The target is ENV69_02225, a bacterial protein of the UPF0235 family. Its binding site combines a hydrophobic loop, strands bearing two lysines, and helical surface that includes the end of the chain.

Target sequence: MYIENKDGEAILNIRVIPNAPFNCIKEISGDRLKIKIKAVPEDKRANMELINYLAETFNTKKNNIEIIKGLKSREKTIKIKGVNYNIILQKIKEALL

The starting design was an 87-residue helical minibinder: HEELSEEERERLERERRRLQRQLQFYLRQVRILKRIHRAMRRILAGADPAAIAEVDQLYQAGRAILRPPLHRLGDALERLDRELAAQ

The two are predicted to dock like this:
């Protein structure tokens, strides 16, 4: 399952596709949400770009988006704090339509 | 991977620029749509939930129209970039 409910907050299991022309939630593939992230010069900037994109997408602050697993991996686990799980789930379903 | 001739590389670079211009057109429409949505929600803050829901539905409808061409152009640019990088 690409999303888990932990105490009312969302845990996302994602796969990052780097060097895309623009940021988007692309599709569910296996147990992971595939997210395309536009090209950036450094690994630190790549994670920052992902966090910025998710914060914008979920209408929340950057510090509410935490990479809890896979900091150096394309396969990451993201915790989203301060936003109800059902809101995150709905926004992902809308992006996938 | 096989080496591209200078003519083939130049043709691919021209196609890349063309696709990029098309992509920027749609990304601009998304930015405008996002700004309109944000402004309408600010104007309607505290209004009837039905009015807010209508604004949200119109936004999602606009995004749904823009999503297929964005995805097609993105996929095409990714394929083209892979072909160019194989050099």
């Amino acid at each position: 399952m690409y999303i888990e409910n932990k105490d009312g907050e969302a845990i996302l299991n994602i796969r990052v596709i780097p060097n895309a022309p623009f940021n988007c939630i692309k599709e569910i593939s296996g147990d992971r949400l595939k997210i395309k992230i536009k090209a950036v010069p450094e690994d630190k900037r790549a994670n920052m770009e992902l966090i910025n994109y998710l914060a914008e997408t979920f209408n929340t602050k950057k510090n509410n988006i935490e990479i809890i697993k896979g900091l150096k991996s394309r396969e990451k686990t993201i915790k989203i704090k301060g936003v109800n799980y059902n809101i995150i789930l709905q926004k992902i379903k809308e992006a996938l339509l | 991977h096989e080496e591209l001739s200078e003519e083939e590389r130049e043709r691919l670079e021209r196609e890349r620029r063309r696709l990029q211009r098309q992509l920027q057109f749609y990304l601009r429409q998304v930015r405008i749509l996002k700004r309109i949505h944000r402004a309408m929600r600010r104007i309607l803050a505290g209004a009837d939930p039905a009015a807010i829901a209508e604004v949200d539905q119109l936004y999602q409808a606009g995004r749904a129209i823009l999503r297929p061409p964005l995805h097609r152009l993105g996929d095409a640019l990714e394929r083209l970039d892979r072909e160019l990088a194989a050099q």

All structures and outcomes here were computed, and none of these binders was made or measured.

In the starting model, binder residues Leu23, Leu27, Leu70 and Leu77 gathered around the target's loop at Pro21 and Phe22. The binder's Asp75 and Glu78 met the positive patch formed by target Lys26 and Lys36, while its Lys34 paired with target Glu56. Each candidate was built on the baseline, meaning the best design up to that point, and compared with it.

The first candidate was H71Y, on the binder's second helix, where His71 lay against target Lys26 and hydrogen-bonded to it. Predicted affinity fell. The model gave no reliable placement for the binder, so it is only a guess that the larger ring was hard to accommodate.

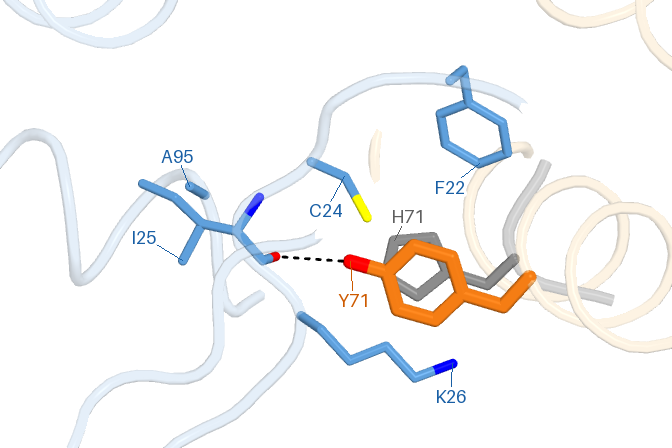
H71Y, with the old side chain in gray, the new one in orange, and target residues including Cys24 and Lys26 in blue. In every panel, a dashed line is a polar contact in that particular model; a bond that most other predictions lack is treated as absent in the text.

D75V and E78Q neutralized two acids on that helix. Asp75 had formed salt bridges with target Lys26 and Lys36, and Glu78 had paired with Lys36 while resting on Pro21. This candidate ranked far worse and had no dependable bound structure. Losing the charges opposite the lysines was a plausible cause, though neither edit could be blamed individually.

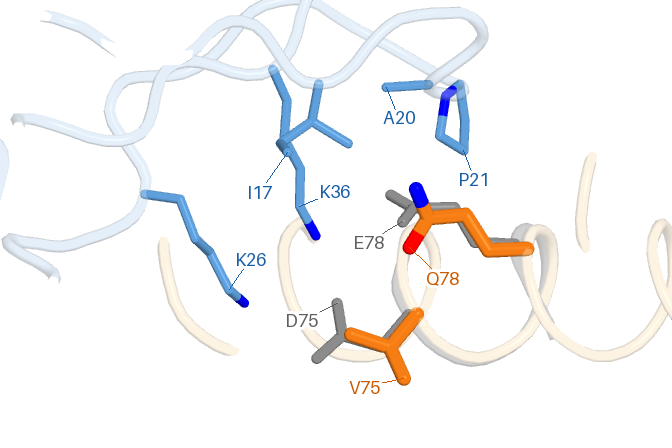
D75V and E78Q overlaid on the baseline's pose, near target Pro21, Lys26 and Lys36.

Next came Q60H with L77F, both on the second helix. Gln60 had touched and hydrogen-bonded to target Glu94, and Leu77 had sat on target Pro21. The pair was predicted to weaken binding greatly. The complex was too uncertain to show why.

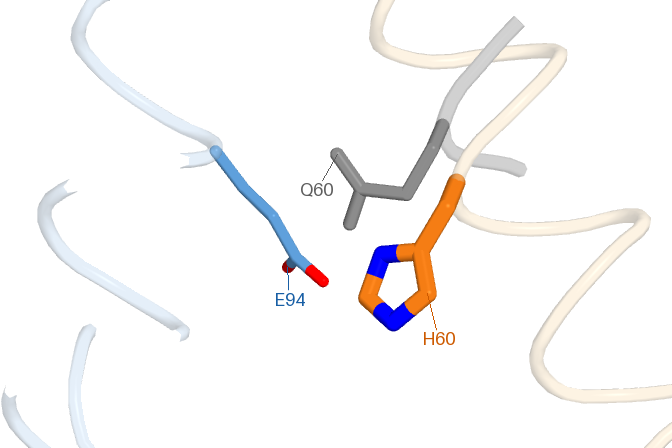
Q60H beside target Glu94.

H71M replaced the histidine that hydrogen-bonded to target Lys26 with a flexible, nonpolar side chain. Computed binding went up, and the edit joined the baseline. Met71 lay against both Cys24 and Lys26 of the target, suggesting that fitting along this strand mattered more than the histidine's hydrogen bond. Elsewhere, binder Arg67 let go of target Leu97 and gained a hydrogen bond to the backbone of Ile25, while binder Gln60 lost its hydrogen bond to Glu94.

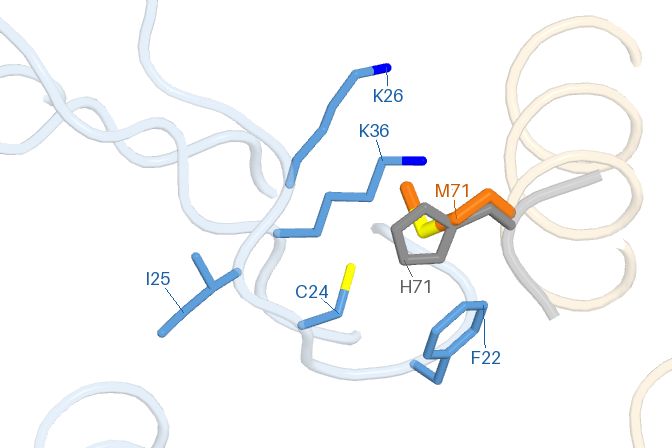
H71M with target Phe22, Cys24, Ile25 and Lys26.

M71W then put a large, rigid ring where the methionine had met target Cys24 and Lys26. Predicted affinity dropped sharply, and no trustworthy arrangement emerged. Together with the tyrosine result, this suggested that the spot had little room for bulky aromatics.

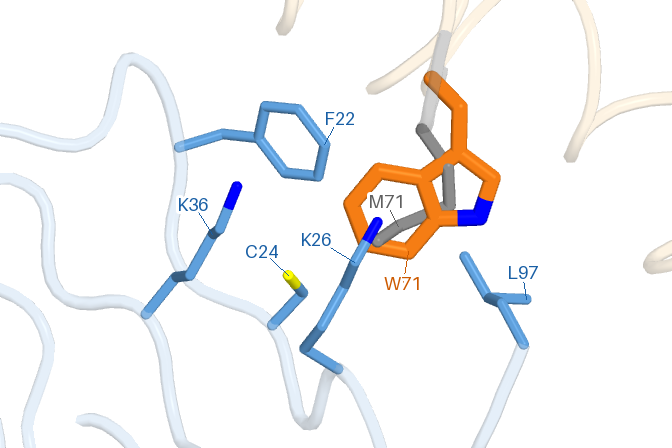
M71W near target Phe22, Cys24 and Lys26.

R67Q and E78D shortened two side chains. In the baseline, Arg67 hydrogen-bonded to the target backbone at Ile25, Lys26 and Ala95, while Glu78 leaned on target Ala20 and Pro21 and paired with Lys36. The combination was expected to hurt badly. Its contacts could not be read with confidence, but the shorter residues may have failed to reach their partners.

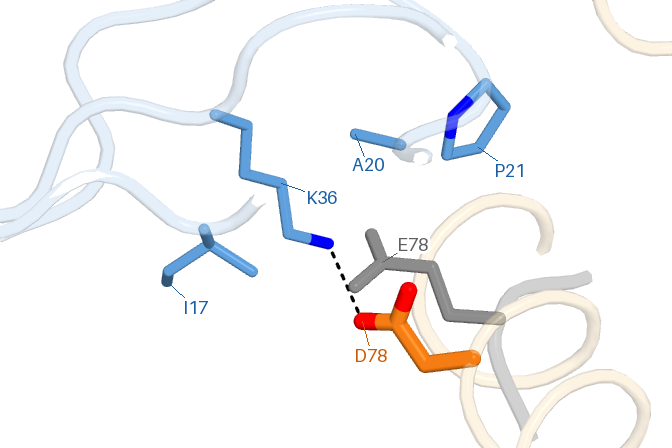
E78D with target Ala20, Pro21 and Lys36.

E78W changed that same glutamate alone, removing a charged partner of target Lys36. Computed binding went far down. Trp78 only grazed the target from Ile17 to Ala20, and binder Met71 shifted its contact from Lys26 to Phe22. Apparently the extra hydrophobic surface found no snug fit that could repay the lost salt bridge.

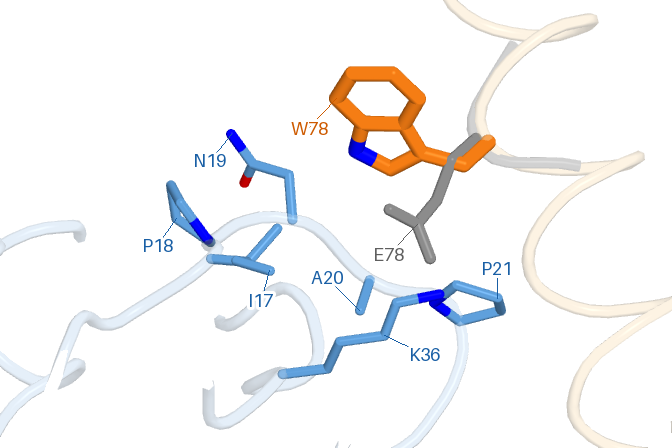
E78W alongside target Ile17 through Pro21 and Lys36.

L70A trimmed a leucine that rested on target Phe22, and E78L made the partner of target Lys36 nonpolar. The candidate ranked much worse, with the binder's position left unresolved. It probably gave up both hydrophobic packing and charge pairing, in unknown proportions.

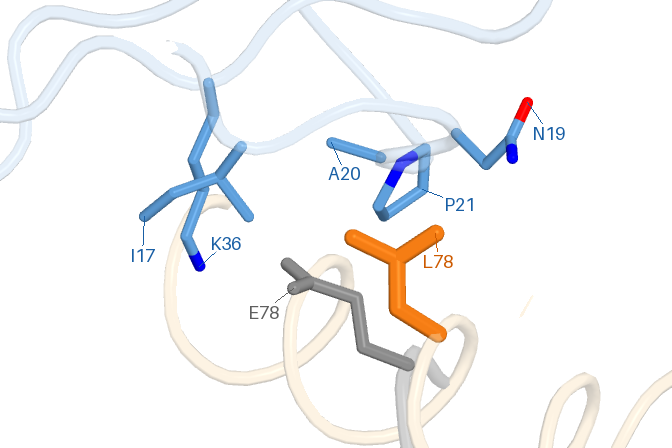
E78L superimposed on the baseline's pose, near target Ala20, Pro21 and Lys36.

L70F with M71W enlarged two neighbors that had covered target Phe22, Cys24 and Lys26 between them. Predicted affinity fell steeply, and the model did not settle on a complex. Since M71W had been very costly by itself, this said little about phenylalanine at position 70.

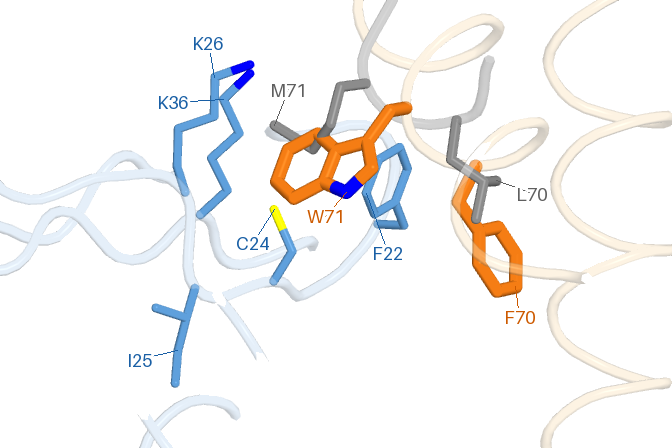
L70F and M71W facing target Phe22, Cys24 and Lys26.

On the binder's first helix, L23F altered a leucine that touched both Pro21 and Phe22 of the target. This single edit was predicted to weaken binding severely. There were no reliable contacts to inspect, but both side chains are hydrophobic, so size or shape was the likelier problem.

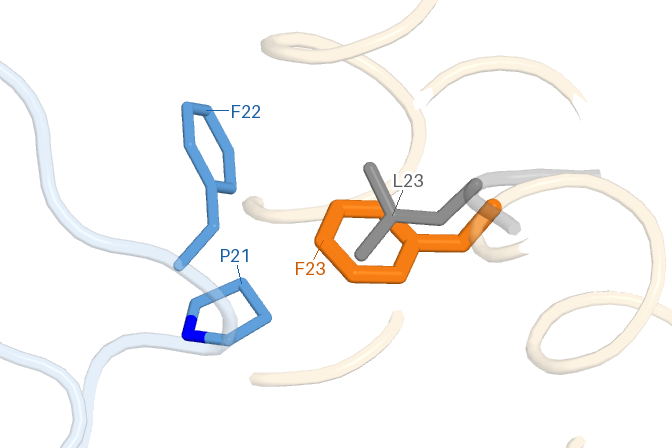
L23F next to target Pro21 and Phe22.

L27I and A64D came together. Leu27, on the first helix, had pressed against target Phe22, and Ala64, on the second, had just brushed target Leu97. Computed binding declined a great deal, with no clear docking geometry. Isoleucine's earlier branch might have fitted the ring poorly, or aspartate might have been unwelcome near a leucine and the chain's terminal carboxylate.

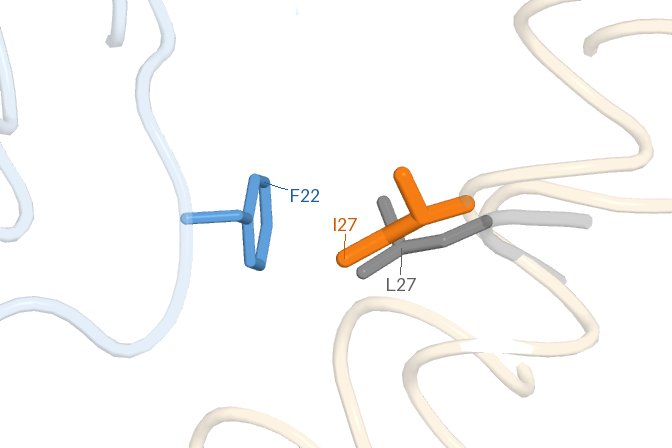
L27I beside target Phe22.

Another candidate combined R67S, at the arginine bonded to the target backbone, with L70M, at a leucine touching target Phe22. It ranked far below the baseline and could not be placed reliably. Serine is probably too short to link the target's strand and helix as arginine did, although the methionine may also have contributed.

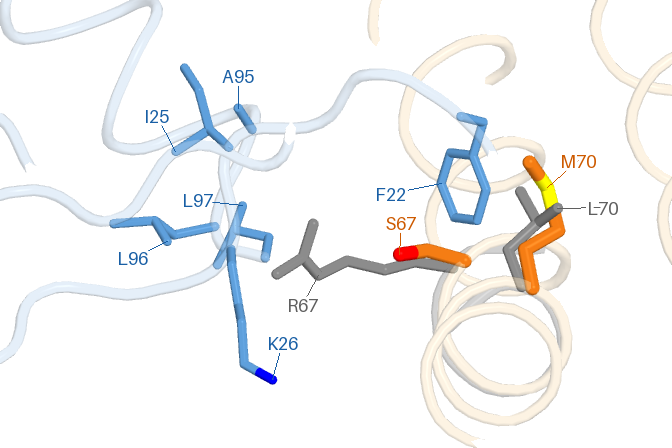
R67S and L70M laid over the baseline's pose, with target Phe22, Ile25, Lys26 and Ala95.

L77Q made the leucine on target Pro21 polar, while E78D shortened the adjacent acid that paired with target Lys36. These edits were expected to hurt considerably. The bound structure was uncertain, but a proline ring offers an amide little, and keeping a negative charge does not guarantee that it reaches the lysine.

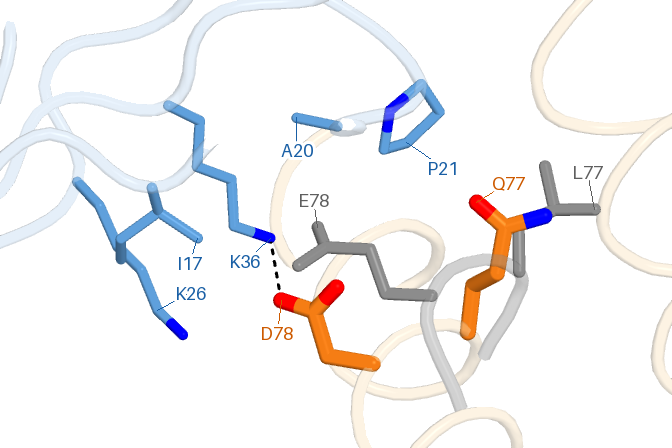
L77Q and E78D near target Ala20, Pro21 and Lys36.

Q20M and L77I changed a first-helix glutamine with no consistent target contact and the leucine on target Pro21. Predicted affinity rose, and both edits were carried forward. Ile77 stayed on Pro21, Met20 lightly touched it, and binder Gln60 regained its hydrogen bond to target Glu94. A more complete nonpolar surround for the proline might explain the gain, which could not be assigned to either edit alone.

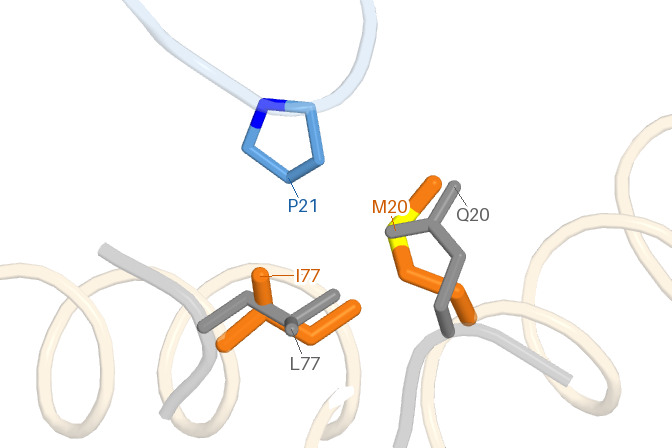
Q20M and L77I around target Pro21.

Q60H and R67K then replaced the glutamine bonded to target Glu94 and the arginine bonded to the backbone of target Ile25, Lys26 and Ala95. The candidate ranked worse. His60 touched Glu94 without a hydrogen bond, and Lys67 bonded to the backbone of Leu96 instead. Binder Lys34 also lost its salt bridge to Glu56, and Leu70 came off Phe22. Lysine kept the charge but seemingly could not reproduce the hydrogen bonding of arginine's broad guanidinium group.

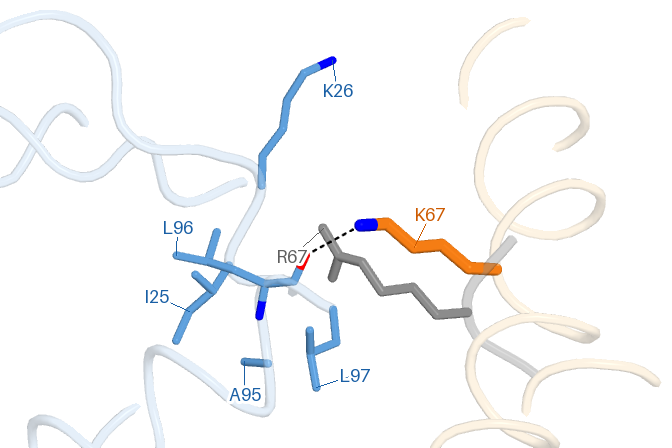
R67K with target Ile25, Lys26 and Ala95 through Leu97.

R67Y with E78P exchanged that backbone-binding arginine and the glutamate that met target Pro21 and Lys36. Computed binding plunged, leaving no credible model of the complex. Besides the loss of both charged groups, a proline may have distorted the second helix.

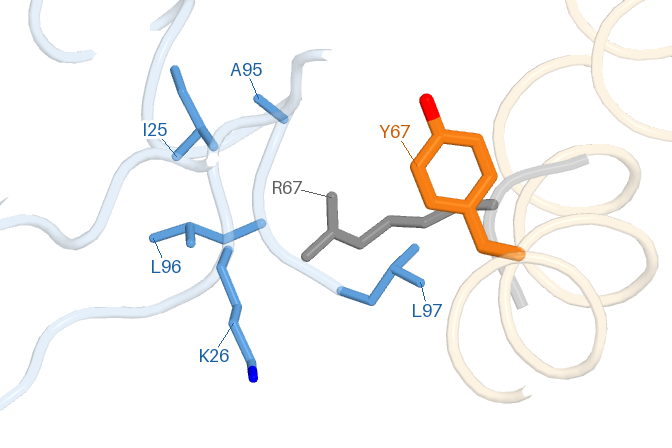
R67Y near target Ile25, Lys26 and Ala95.

A64M lengthened an alanine that had no persistent target contact in this baseline. Predicted affinity was essentially unchanged, so the edit was not kept. Met64 reached target Leu97, but the salt bridge between binder Lys34 and target Glu56 disappeared. The two changes may have offset each other, or both may have mattered little.

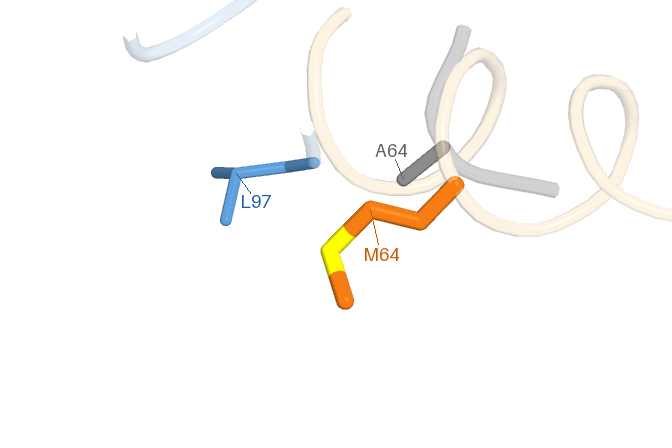
A64M beside target Leu97.

I77V and E78F edited two residues on target Pro21, the second also paired with Lys36. The pair was predicted to weaken binding substantially. Val77 still touched Pro21, whereas Phe78 lay against target Ile17 and Asn19. Binder Met71 moved from Lys26 to Phe22, Arg67 picked up Leu96, and Lys34 lost Glu56. The resemblance to E78W pointed to the missing glutamate, though valine could have shared the cost.

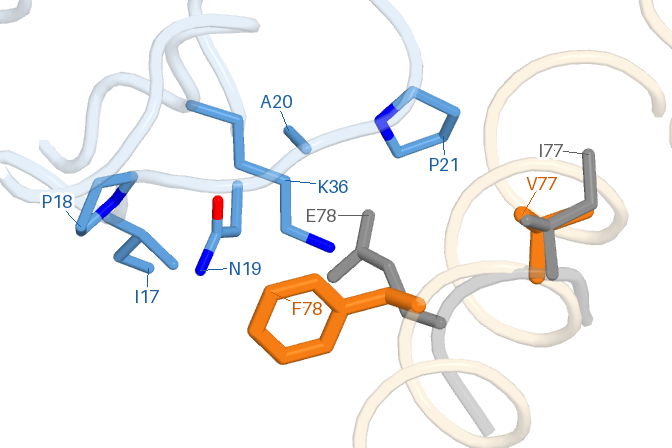
I77V and E78F with target Ile17, Asn19, Pro21 and Lys36.

R38Q removed a first-helix charge that made no regular target contact, and Q60I replaced the glutamine hydrogen-bonded to target Glu94. This candidate ranked better and became the baseline. Gln38 likewise had no lasting partner, and Ile60 rested against Glu94 without a hydrogen bond. Isoleucine may have suited the glutamate's nonpolar stem, or the reduced positive charge may have helped, but the contacts did not settle it.

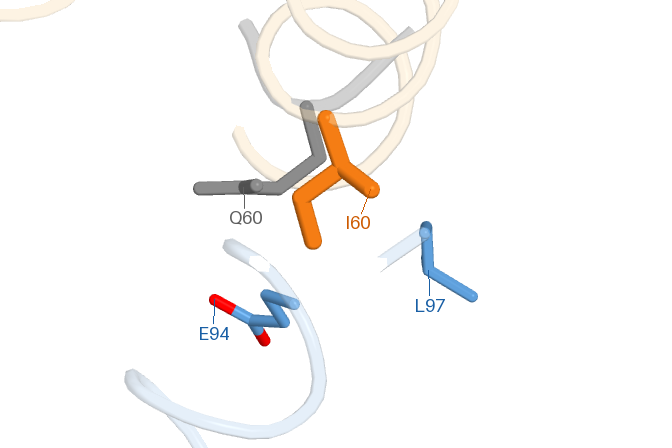
Q60I near target Glu94 and Leu97.

That design was the best overall. With Q20M, R38Q, Q60I, H71M and L77I, it ranked far better than the start and had a confidently predicted interface.

Final sequence: HEELSEEERERLERERRRLMRQLQFYLRQVRILKRIHQAMRRILAGADPAAIAEVDQLYIAGRAILRPPLMRLGDAIERLDRELAAQ

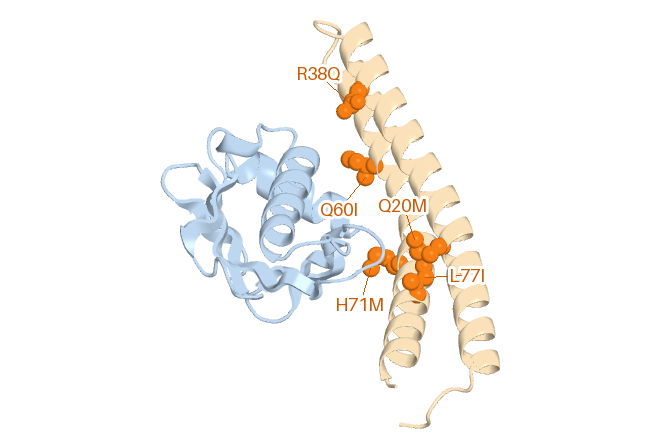
The final complex, with the target in pale blue, the binder in pale orange and the side chains that differ from the start as orange spheres.

Against this target, the predictions favored aliphatic side chains around Pro21 and Phe22: leucines at binder positions 23, 27 and 70, and isoleucine at 77, which arrived together with methionine at 20. They also favored a flexible methionine at 71 against target Cys24 and Lys26. Isoleucine at 60, paired with glutamine at 38, suggested that target Glu94 did not need a hydrogen bond.

The favored polar contacts were binder Arg67 on the target backbone and Asp75 and Glu78 on target Lys36, with Lys34 meeting target Glu56. Every candidate that replaced Arg67, Asp75 or Glu78 ranked lower, although only Glu78 was ever changed alone. The clearest things to avoid were large aromatics at binder positions 23, 71 and 78. Even swaps that kept the charge, lysine at 67 or aspartate at 78, appeared only in pairs predicted to bind more weakly, so reach and shape probably mattered along with charge.